The nanobody in this tutorial covers a surface near the C-terminal end of an acyltransferase from the Terrabacteria group, or of what may be one domain of that enzyme. Short strands there present aliphatic side chains next to charged ones, and the neighbouring loops offer backbone hydrogen bonds and a tryptophan. Every structure and outcome below reflects how a structure prediction model sees the interface, and none is a laboratory measurement.

Target sequence: MFAQSCCGGKVTRKAIVVEDGVWIGANCTILPGVRIGSGCVIGAGSVISKDCAPHSLYVGNPAVKIRDLPR

Starting nanobody: QVQLVESGGGSVQAGGSLRLSCAASGTTSSIDSMGWFRQAPGKEREGVAALDPSNGNAYYADSVKGRFTVSLDNAKNTVYLQMNSLKPEDTALYYCAAIRLSRRGRNYYDIIIYWGQGTQVTVSA

The two are predicted to dock like this:
Amino acid sequence: MFAQSCCGGKVTRKAIVVEDGVWIGANCTILPGVRIGSGCVIGAGSVISKDCAPHSLYVGNPAVKIRDLPR
Amino acid sequence: QVQLVESGGGSVQAGGSLRLSCAASGTTSSIDSMGWFRQAPGKEREGVAALDPSNGNAYYADSVKGRFTVSLDNAKNTVYLQMNSLKPEDTALYYCAAIRLSRRGRNYYDIIIYWGQGTQVTVSA
């Protein structure tokens, strides 16, 4: 899973953390510094700009939590 | 197989209120969540509010918390969005969505979103 990179000779070190069991749909954008909790599902085309609680469905740009998911 | 019919859009001055309705029909027993999204001209479709019908929990975008309330009438398969303290920034085409998630045993998820036609909300200063 590839985070965005920027040209210009400067390195920004904000981790993206994706915990176990996460499913990410096509064409999602995950901003630097975000933690996606275990068992999350991210709908295609979503933009994740804040941490995601575990076992949750997120959709939209920016995404909103849609529901809890069973463990 | 799910059909969504929205109503309640219109024009209102800032500070006003509107209530949107979305009636669902068809194979509604397979719906995992219902919610509201909106799209302003030149922008992407953003999440506004959603309701998990299994437990009644509601979730909101930060920009609408405290002003909007999502609710469900189970008997009529109808989800509502009460919009209070409206701002010009709330101007958008509002879509009802029903979301079905297939996650069993395949190492992938199939997310099916059924969309309504949208109802326009215009908030003038």

Residues are numbered sequentially along each chain, not by an antibody scheme. At the start, the nanobody's Asp32 in CDR1 and Asp52 in CDR2 form salt bridges with target Arg67. Framework Phe37 rests on target Val59 and Ile66, while framework Arg45 and Gly47 make backbone hydrogen bonds with target Asn61 and Pro62. CDR3 reaches target Trp23 and Val41. All mutations are in the nanobody, and each design is built from and compared with the best so far, called the working design.

The first design is S33G/Y108F. Ser33 in CDR1 hydrogen-bonds to the backbone of target Ile66 and leans on Arg67, and Tyr108 in CDR3 lies against target Trp23. The pair is expected to enhance affinity and becomes the working design. Gly33 and Phe108 only graze target Ile66 and Trp23, respectively, while the nanobody's Phe37 gains contact with target Gly60. These contacts do not readily explain the gain.

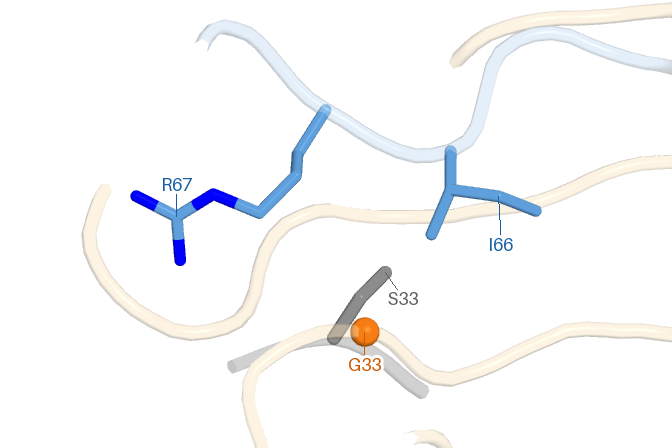
S33G beside target Ile66 and Arg67, with the old side chain in gray, the new one in orange and target residues in blue. These views use one predicted model apiece and draw its polar contacts as dashes; a bond that most other predictions lack is treated as absent in the text.

L101V/S102T alters two neighbours in CDR3. Leu101 brushes target Val41, Leu57 and Leu69, and Ser102 has no lasting contact. The modelled interaction gets much weaker, so both mutations are dropped. The nanobody can no longer be placed with confidence. Both replacements branch at the beta carbon, which may constrain the loop, and valine has less reach than leucine.

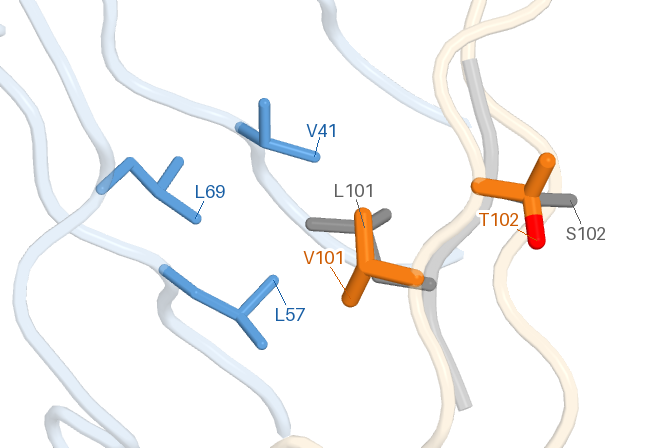
L101V/S102T with target Val41, Leu57 and Leu69.

G33S/I99F restores serine where Gly33 skims target Ile66, and enlarges CDR3's Ile99, which sits against the same residue. Affinity is expected to rise, and this becomes the working design. Ser33 recovers its earlier contacts, and Phe99 covers target Val59 as well as Ile66. Elsewhere, Asp52 gains a hydrogen bond to the backbone of target Asp68, and Asp32 trades its salt bridge with target Arg67 for packing. The ring plausibly buries more hydrophobic surface, although the serine may share the credit.

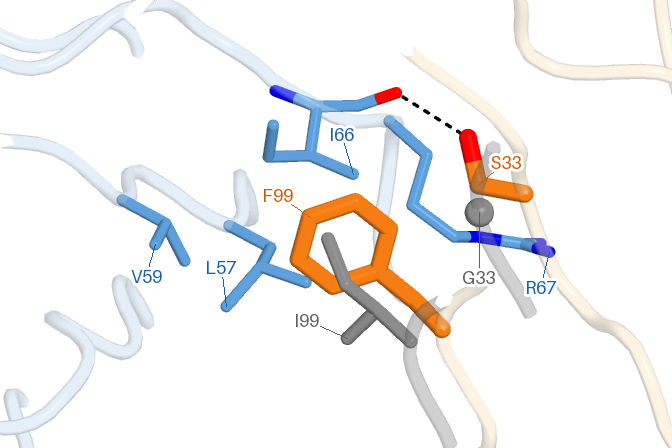
G33S/I99F with target Leu57, Val59, Ile66 and Arg67.

Next comes N55Q/L101I/Y109K. Asn55 in CDR2 hydrogen-bonds to target Asp68, Leu101 now rests on target Leu57, and Tyr109 in CDR3 covers target Val41 and Leu69. Predicted affinity falls sharply, and the design is set aside. No reliable binding mode emerges. A longer amide could misplace the hydrogen bond, or the two CDR3 mutations could disturb packing, but their effects cannot be separated.

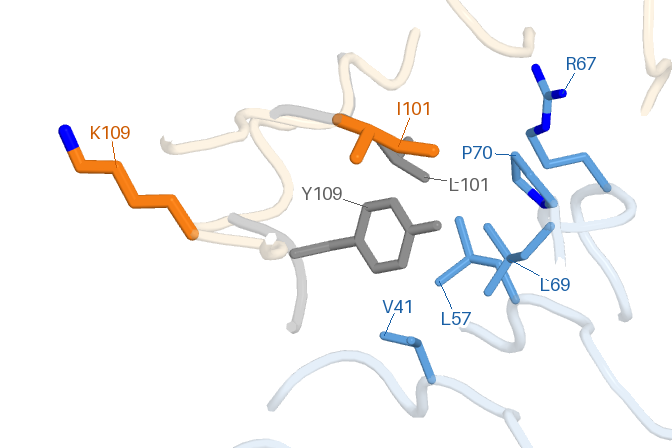
L101I/Y109K, laid onto the earlier pose, with target Val41, Leu57 and Leu69.

D52N/S54N/Y59I lies entirely in CDR2. Asp52 holds its salt bridge to target Arg67, Ser54 just reaches that arginine, and Tyr59 lies across target Lys65 and Ile66. The combination is expected to reduce affinity greatly and is not kept. The model finds no convincing complex. Asparagine keeps aspartate's shape but lacks its charge, and isoleucine lacks tyrosine's flat face, so either loss could be responsible.

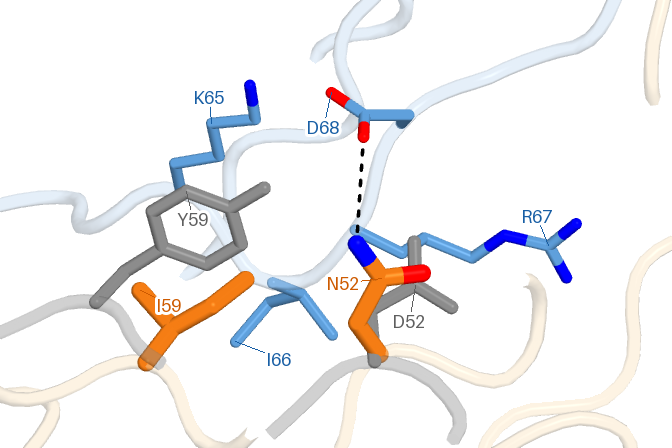
D52N/Y59I with target Lys65, Ile66, Arg67 and Asp68.

In S54D/L101T, the mutations fall on Ser54, at the edge of target Arg67, and Leu101, against target Leu57. The modelled interaction becomes far weaker, and the working design stands. The nanobody's position is left uncertain. An acid near arginine is chemically reasonable, so suspicion leans toward the short, polar threonine facing a hydrophobic partner.

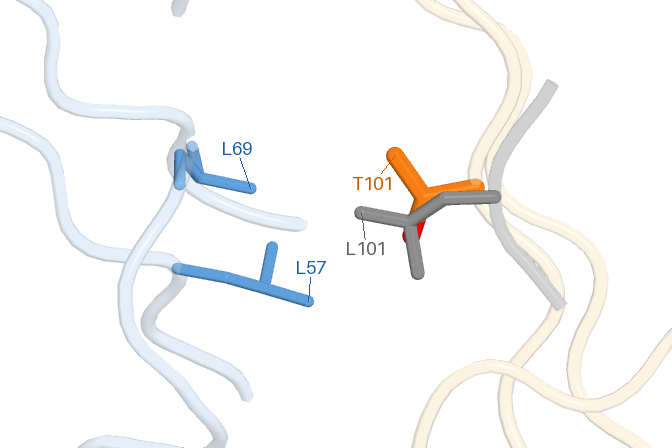
L101T with target Leu57 and Leu69.

A50Q/N57H changes two CDR2 residues: Ala50, which sits against target Ile66, and Asn57, which lightly touches target Asp68. A large loss of affinity is predicted, and neither is retained. There is no dependable structure to inspect, but a long polar glutamine may not fit where a methyl group meets the isoleucine.

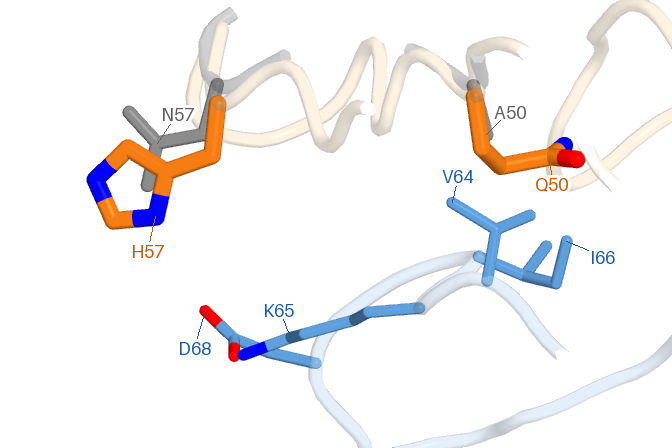
A50Q/N57H, laid onto the earlier pose, with target Val64, Lys65, Ile66 and Asp68.

L51Y/D52S/I113T combines the salt-bridging Asp52 with two marginal contacts, Leu51 in CDR2 near target Ile66 and Ile113 in CDR3 near target Val59. It is expected to reduce affinity severely and is discarded. The complex is again poorly defined. Serine cannot supply a countercharge for target Arg67, a likely cost, though the bulky tyrosine or polar threonine may add to it.

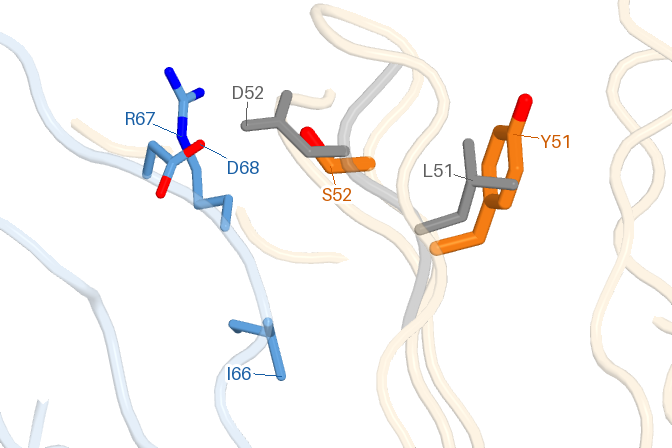
L51Y/D52S with target Ile66, Arg67 and Asp68.

S33T/Y59R/N107D touches all three CDRs. Ser33 bonds to the backbone of target Ile66, Tyr59 covers target Lys65 and Ile66, and Asn107 meets target Gly21. The modelled interaction weakens greatly, so the working design is unchanged. No trustworthy arrangement is found. Arginine at 59 would replace a ring with a positive charge near target Lys65 and Arg67, one possible source of trouble among three.

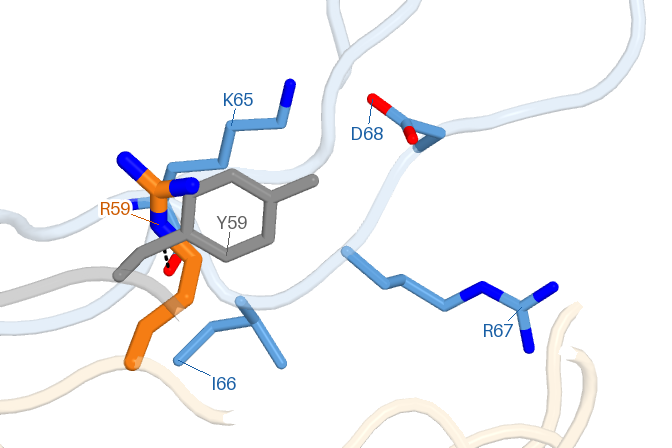
Y59R with target Lys65, Ile66, Arg67 and Asp68.

S54D/R106D/N107S changes Ser54, on the fringe of target Arg67, along with CDR3's Arg106, which has no stable partner, and Asn107, against target Gly21. This set is expected to enhance affinity and becomes the working design. Asp54 forms a salt bridge with target Arg67, while Asp106 and Ser107 make no steady contact. Leu101 shifts from target Leu57 to Arg67, and Ile111 in CDR3 takes up Leu57. Tyr109 gains a hydrogen bond to the backbone of target Pro70, and Ser33 loses its bond to target Ile66. The added salt bridge is the most direct explanation, and it suggests that threonine was the liability in S54D/L101T.

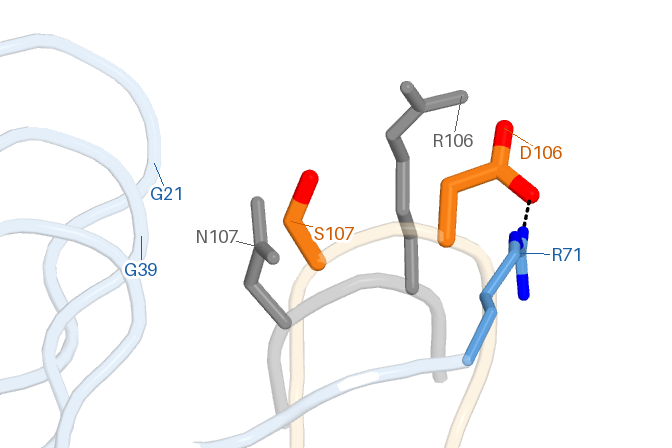
R106D/N107S with target Gly21, Gly39 and Arg71.

N57K/L101T replaces Asn57, now clear of the target, and Leu101, which lies along target Arg67. Predicted affinity drops steeply, and the pair is rejected. Lys57 finds no partner, and Thr101 only brushes target Leu57 and Leu69. Phe108 loses target Trp23, and Tyr109 loses its hydrogen bond. Threonine at 101 has now accompanied two large losses, perhaps because it cannot hold CDR3 against this surface.

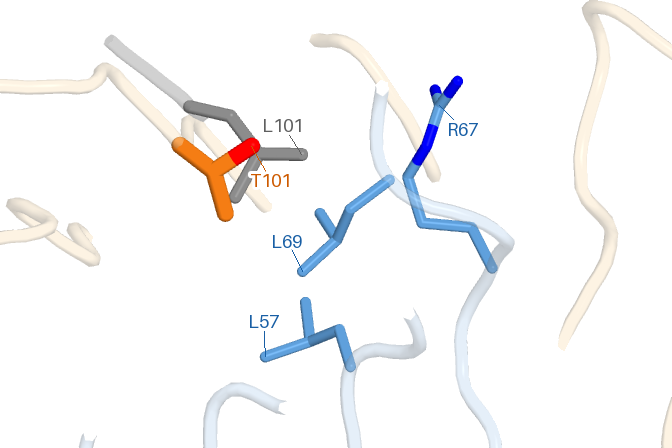
L101T with target Leu57, Arg67 and Leu69.

S107G/F108G removes the side chains of Ser107, which has no regular contact, and Phe108, which rests on target Trp23. The modelled interaction stays about the same, and the working design is kept. Gly108 hardly reaches the tryptophan, Ser33 regains its hydrogen bond, and Leu101 returns from target Arg67 to Leu57. The ring at 108 appears dispensable, or its loss is offset.

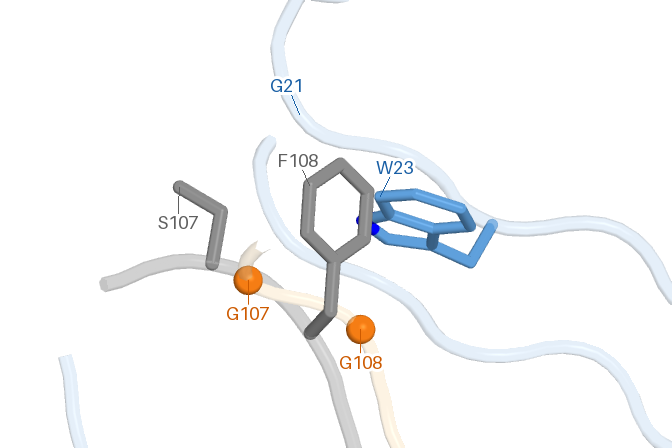
S107G/F108G with target Gly21 and Trp23.

L101I/Y109R changes Leu101, against target Arg67, and Tyr109, which covers target Val41 and Leu69 and bonds to Pro70. Little change in affinity is expected, so it is not adopted. Ile101 lightly touches target Leu57, Arg67 and Leu69, and Arg109 grazes target Trp23. Phe108 picks up target Val41 and Ser33 regains its hydrogen bond, which may compensate. This tolerance cautions against blaming isoleucine or the loss of tyrosine alone for the N55Q/L101I/Y109K result.

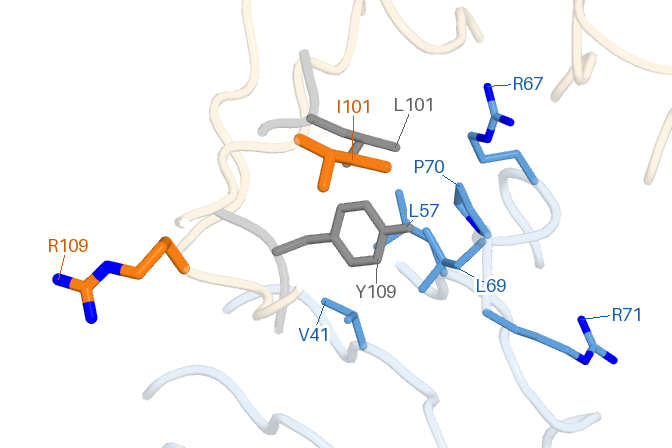
L101I/Y109R with target Val41, Leu57, Arg67, Leu69 and Pro70.

D106N/F108H swaps Asp106, which makes no steady contact, and Phe108, on target Trp23. Predicted affinity holds roughly level, and the working design remains. Asn106 stays unengaged, and His108 still lies against the tryptophan. Neither the charge at 106 nor the type of ring at 108 seems to matter much.

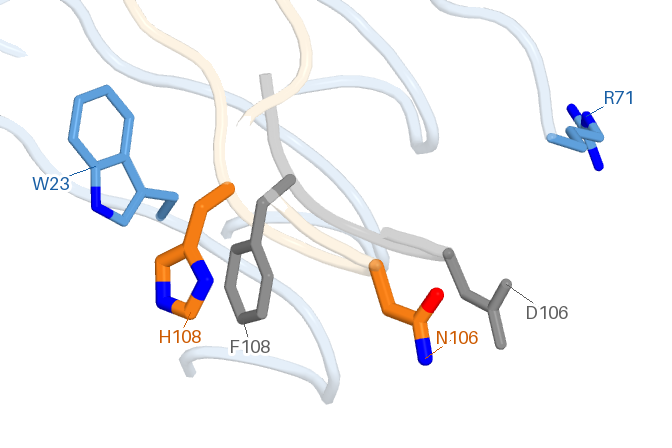
D106N/F108H with target Trp23 and Arg71.

D52G/Y59W/D106N alters Asp52, paired with target Arg67, Tyr59, over target Lys65 and Ile66, and the unengaged Asp106. The modelled interaction gets far weaker, and the design is abandoned. Its placement on the target is unreliable. Because D106N was just tolerated, the lost carboxylate or the larger ring in CDR2 is the likelier cause.

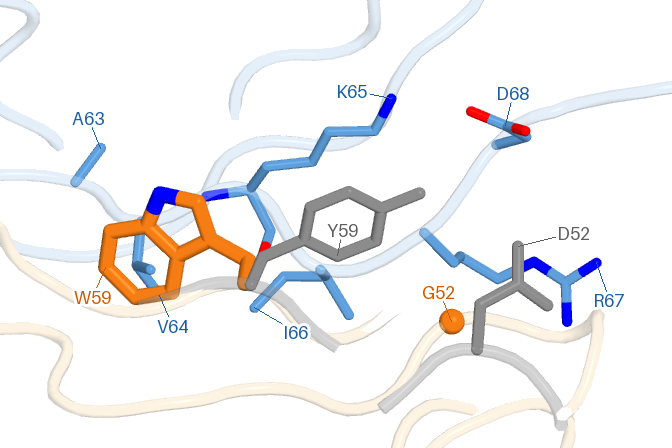
D52G/Y59W, laid onto the earlier pose, with target Lys65, Ile66, Arg67 and Asp68.

P53L/A58T/F108G changes Pro53 in CDR2, which skims target Arg67, Ala58, which has no steady contact, and Phe108, on target Trp23. The trio is expected to enhance affinity and becomes the working design. None of the new residues touches the target consistently. Asp32 regains packing on target Arg67, while Asp52 and Asn55 lose their hydrogen bonds to target Asp68. Replacing proline may let CDR2 settle differently, but the contacts leave the gain unexplained.

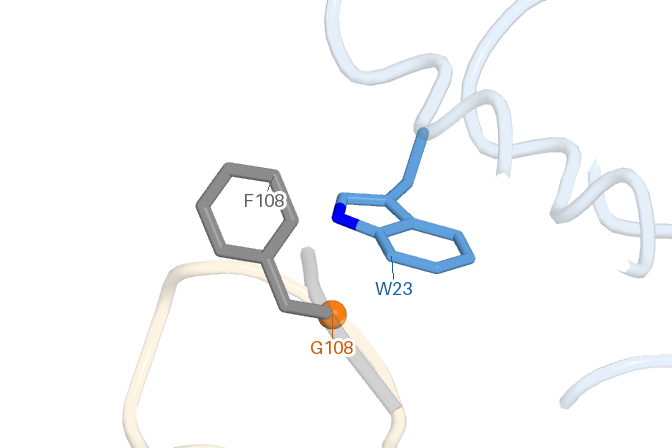
F108G with target Trp23.

F99V/R104G shrinks two CDR3 residues: Phe99, on target Val59 and Ile66, and Arg104, which grazes target Trp23. The modelled interaction gets weaker, and the pair is not kept. Val99 only brushes target Leu57 and Ile66, and Gly104 has no steady contact. Gains elsewhere, including Ser107 on target Trp23, do not make up the difference. Valine is probably too small to cover the patch, consistent with the earlier gain that included I99F.

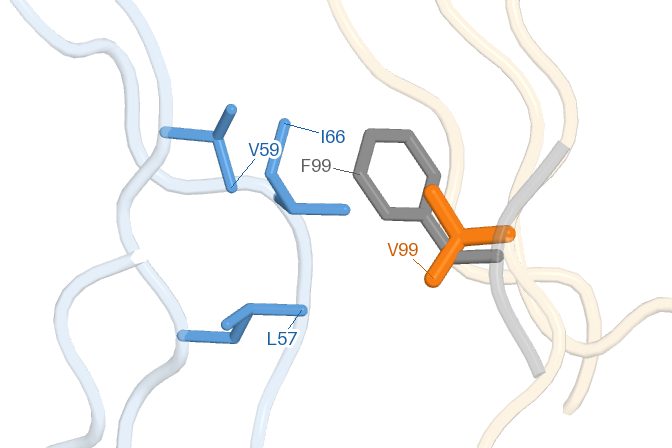
F99V with target Leu57, Val59 and Ile66.

The best design overall carries P53L/S54D/A58T/I99F/R106D/N107S/Y108G relative to the start. It has a confidently modelled interface and is expected to bind far more strongly than the starting nanobody.

Final nanobody: QVQLVESGGGSVQAGGSLRLSCAASGTTSSIDSMGWFRQAPGKEREGVAALDLDNGNTYYADSVKGRFTVSLDNAKNTVYLQMNSLKPEDTALYYCAAFRLSRRGDSGYDIIIYWGQGTQVTVSA

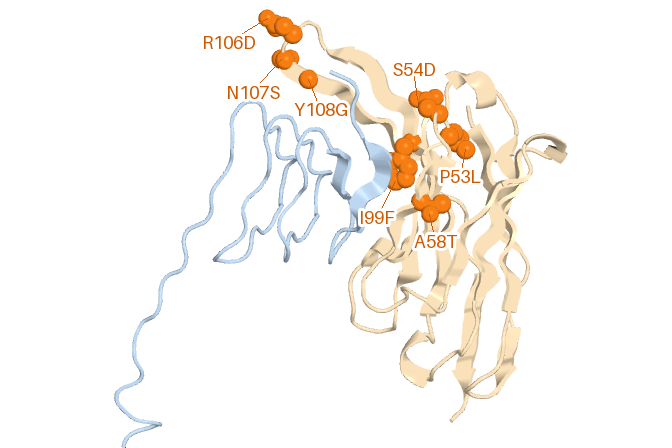
The whole final complex, with the target in pale blue, the nanobody in pale orange and side chains that differ from the start as orange spheres.

The predictions favor a binder that surrounds target Arg67 with complementary charge and covers the hydrophobic surface beside it. Acids at nanobody positions 52 and 54 supply the salt bridges, with Asp32 and Ser33 packed against the arginine. Target Val59 and Ile66 appear to suit aromatic rings at 37 and 99, a small residue at 50 and tyrosine at 59. Position 101 favors a large aliphatic side chain, leucine or isoleucine, near target Arg67 and Leu69.

Around this core, the framework keeps its backbone bonds to target Asn61 and Pro62 and a salt bridge from Asp62 to target Lys50. In CDR3, Ile111 covers target Leu57, and Arg103 and Tyr109 bond to the backbone at the target's C-terminus. Positions 106 to 108 are comparatively forgiving, and packing on target Trp23 seems optional.

The predictions argue against removing the charge at 52, replacing Tyr59, putting a long polar residue at 50, or shortening 99 or 101 to valine or, at 101, threonine. Each of these was tried only alongside other mutations, so the most persuasive warnings are those that recur, at 52, 59 and 101.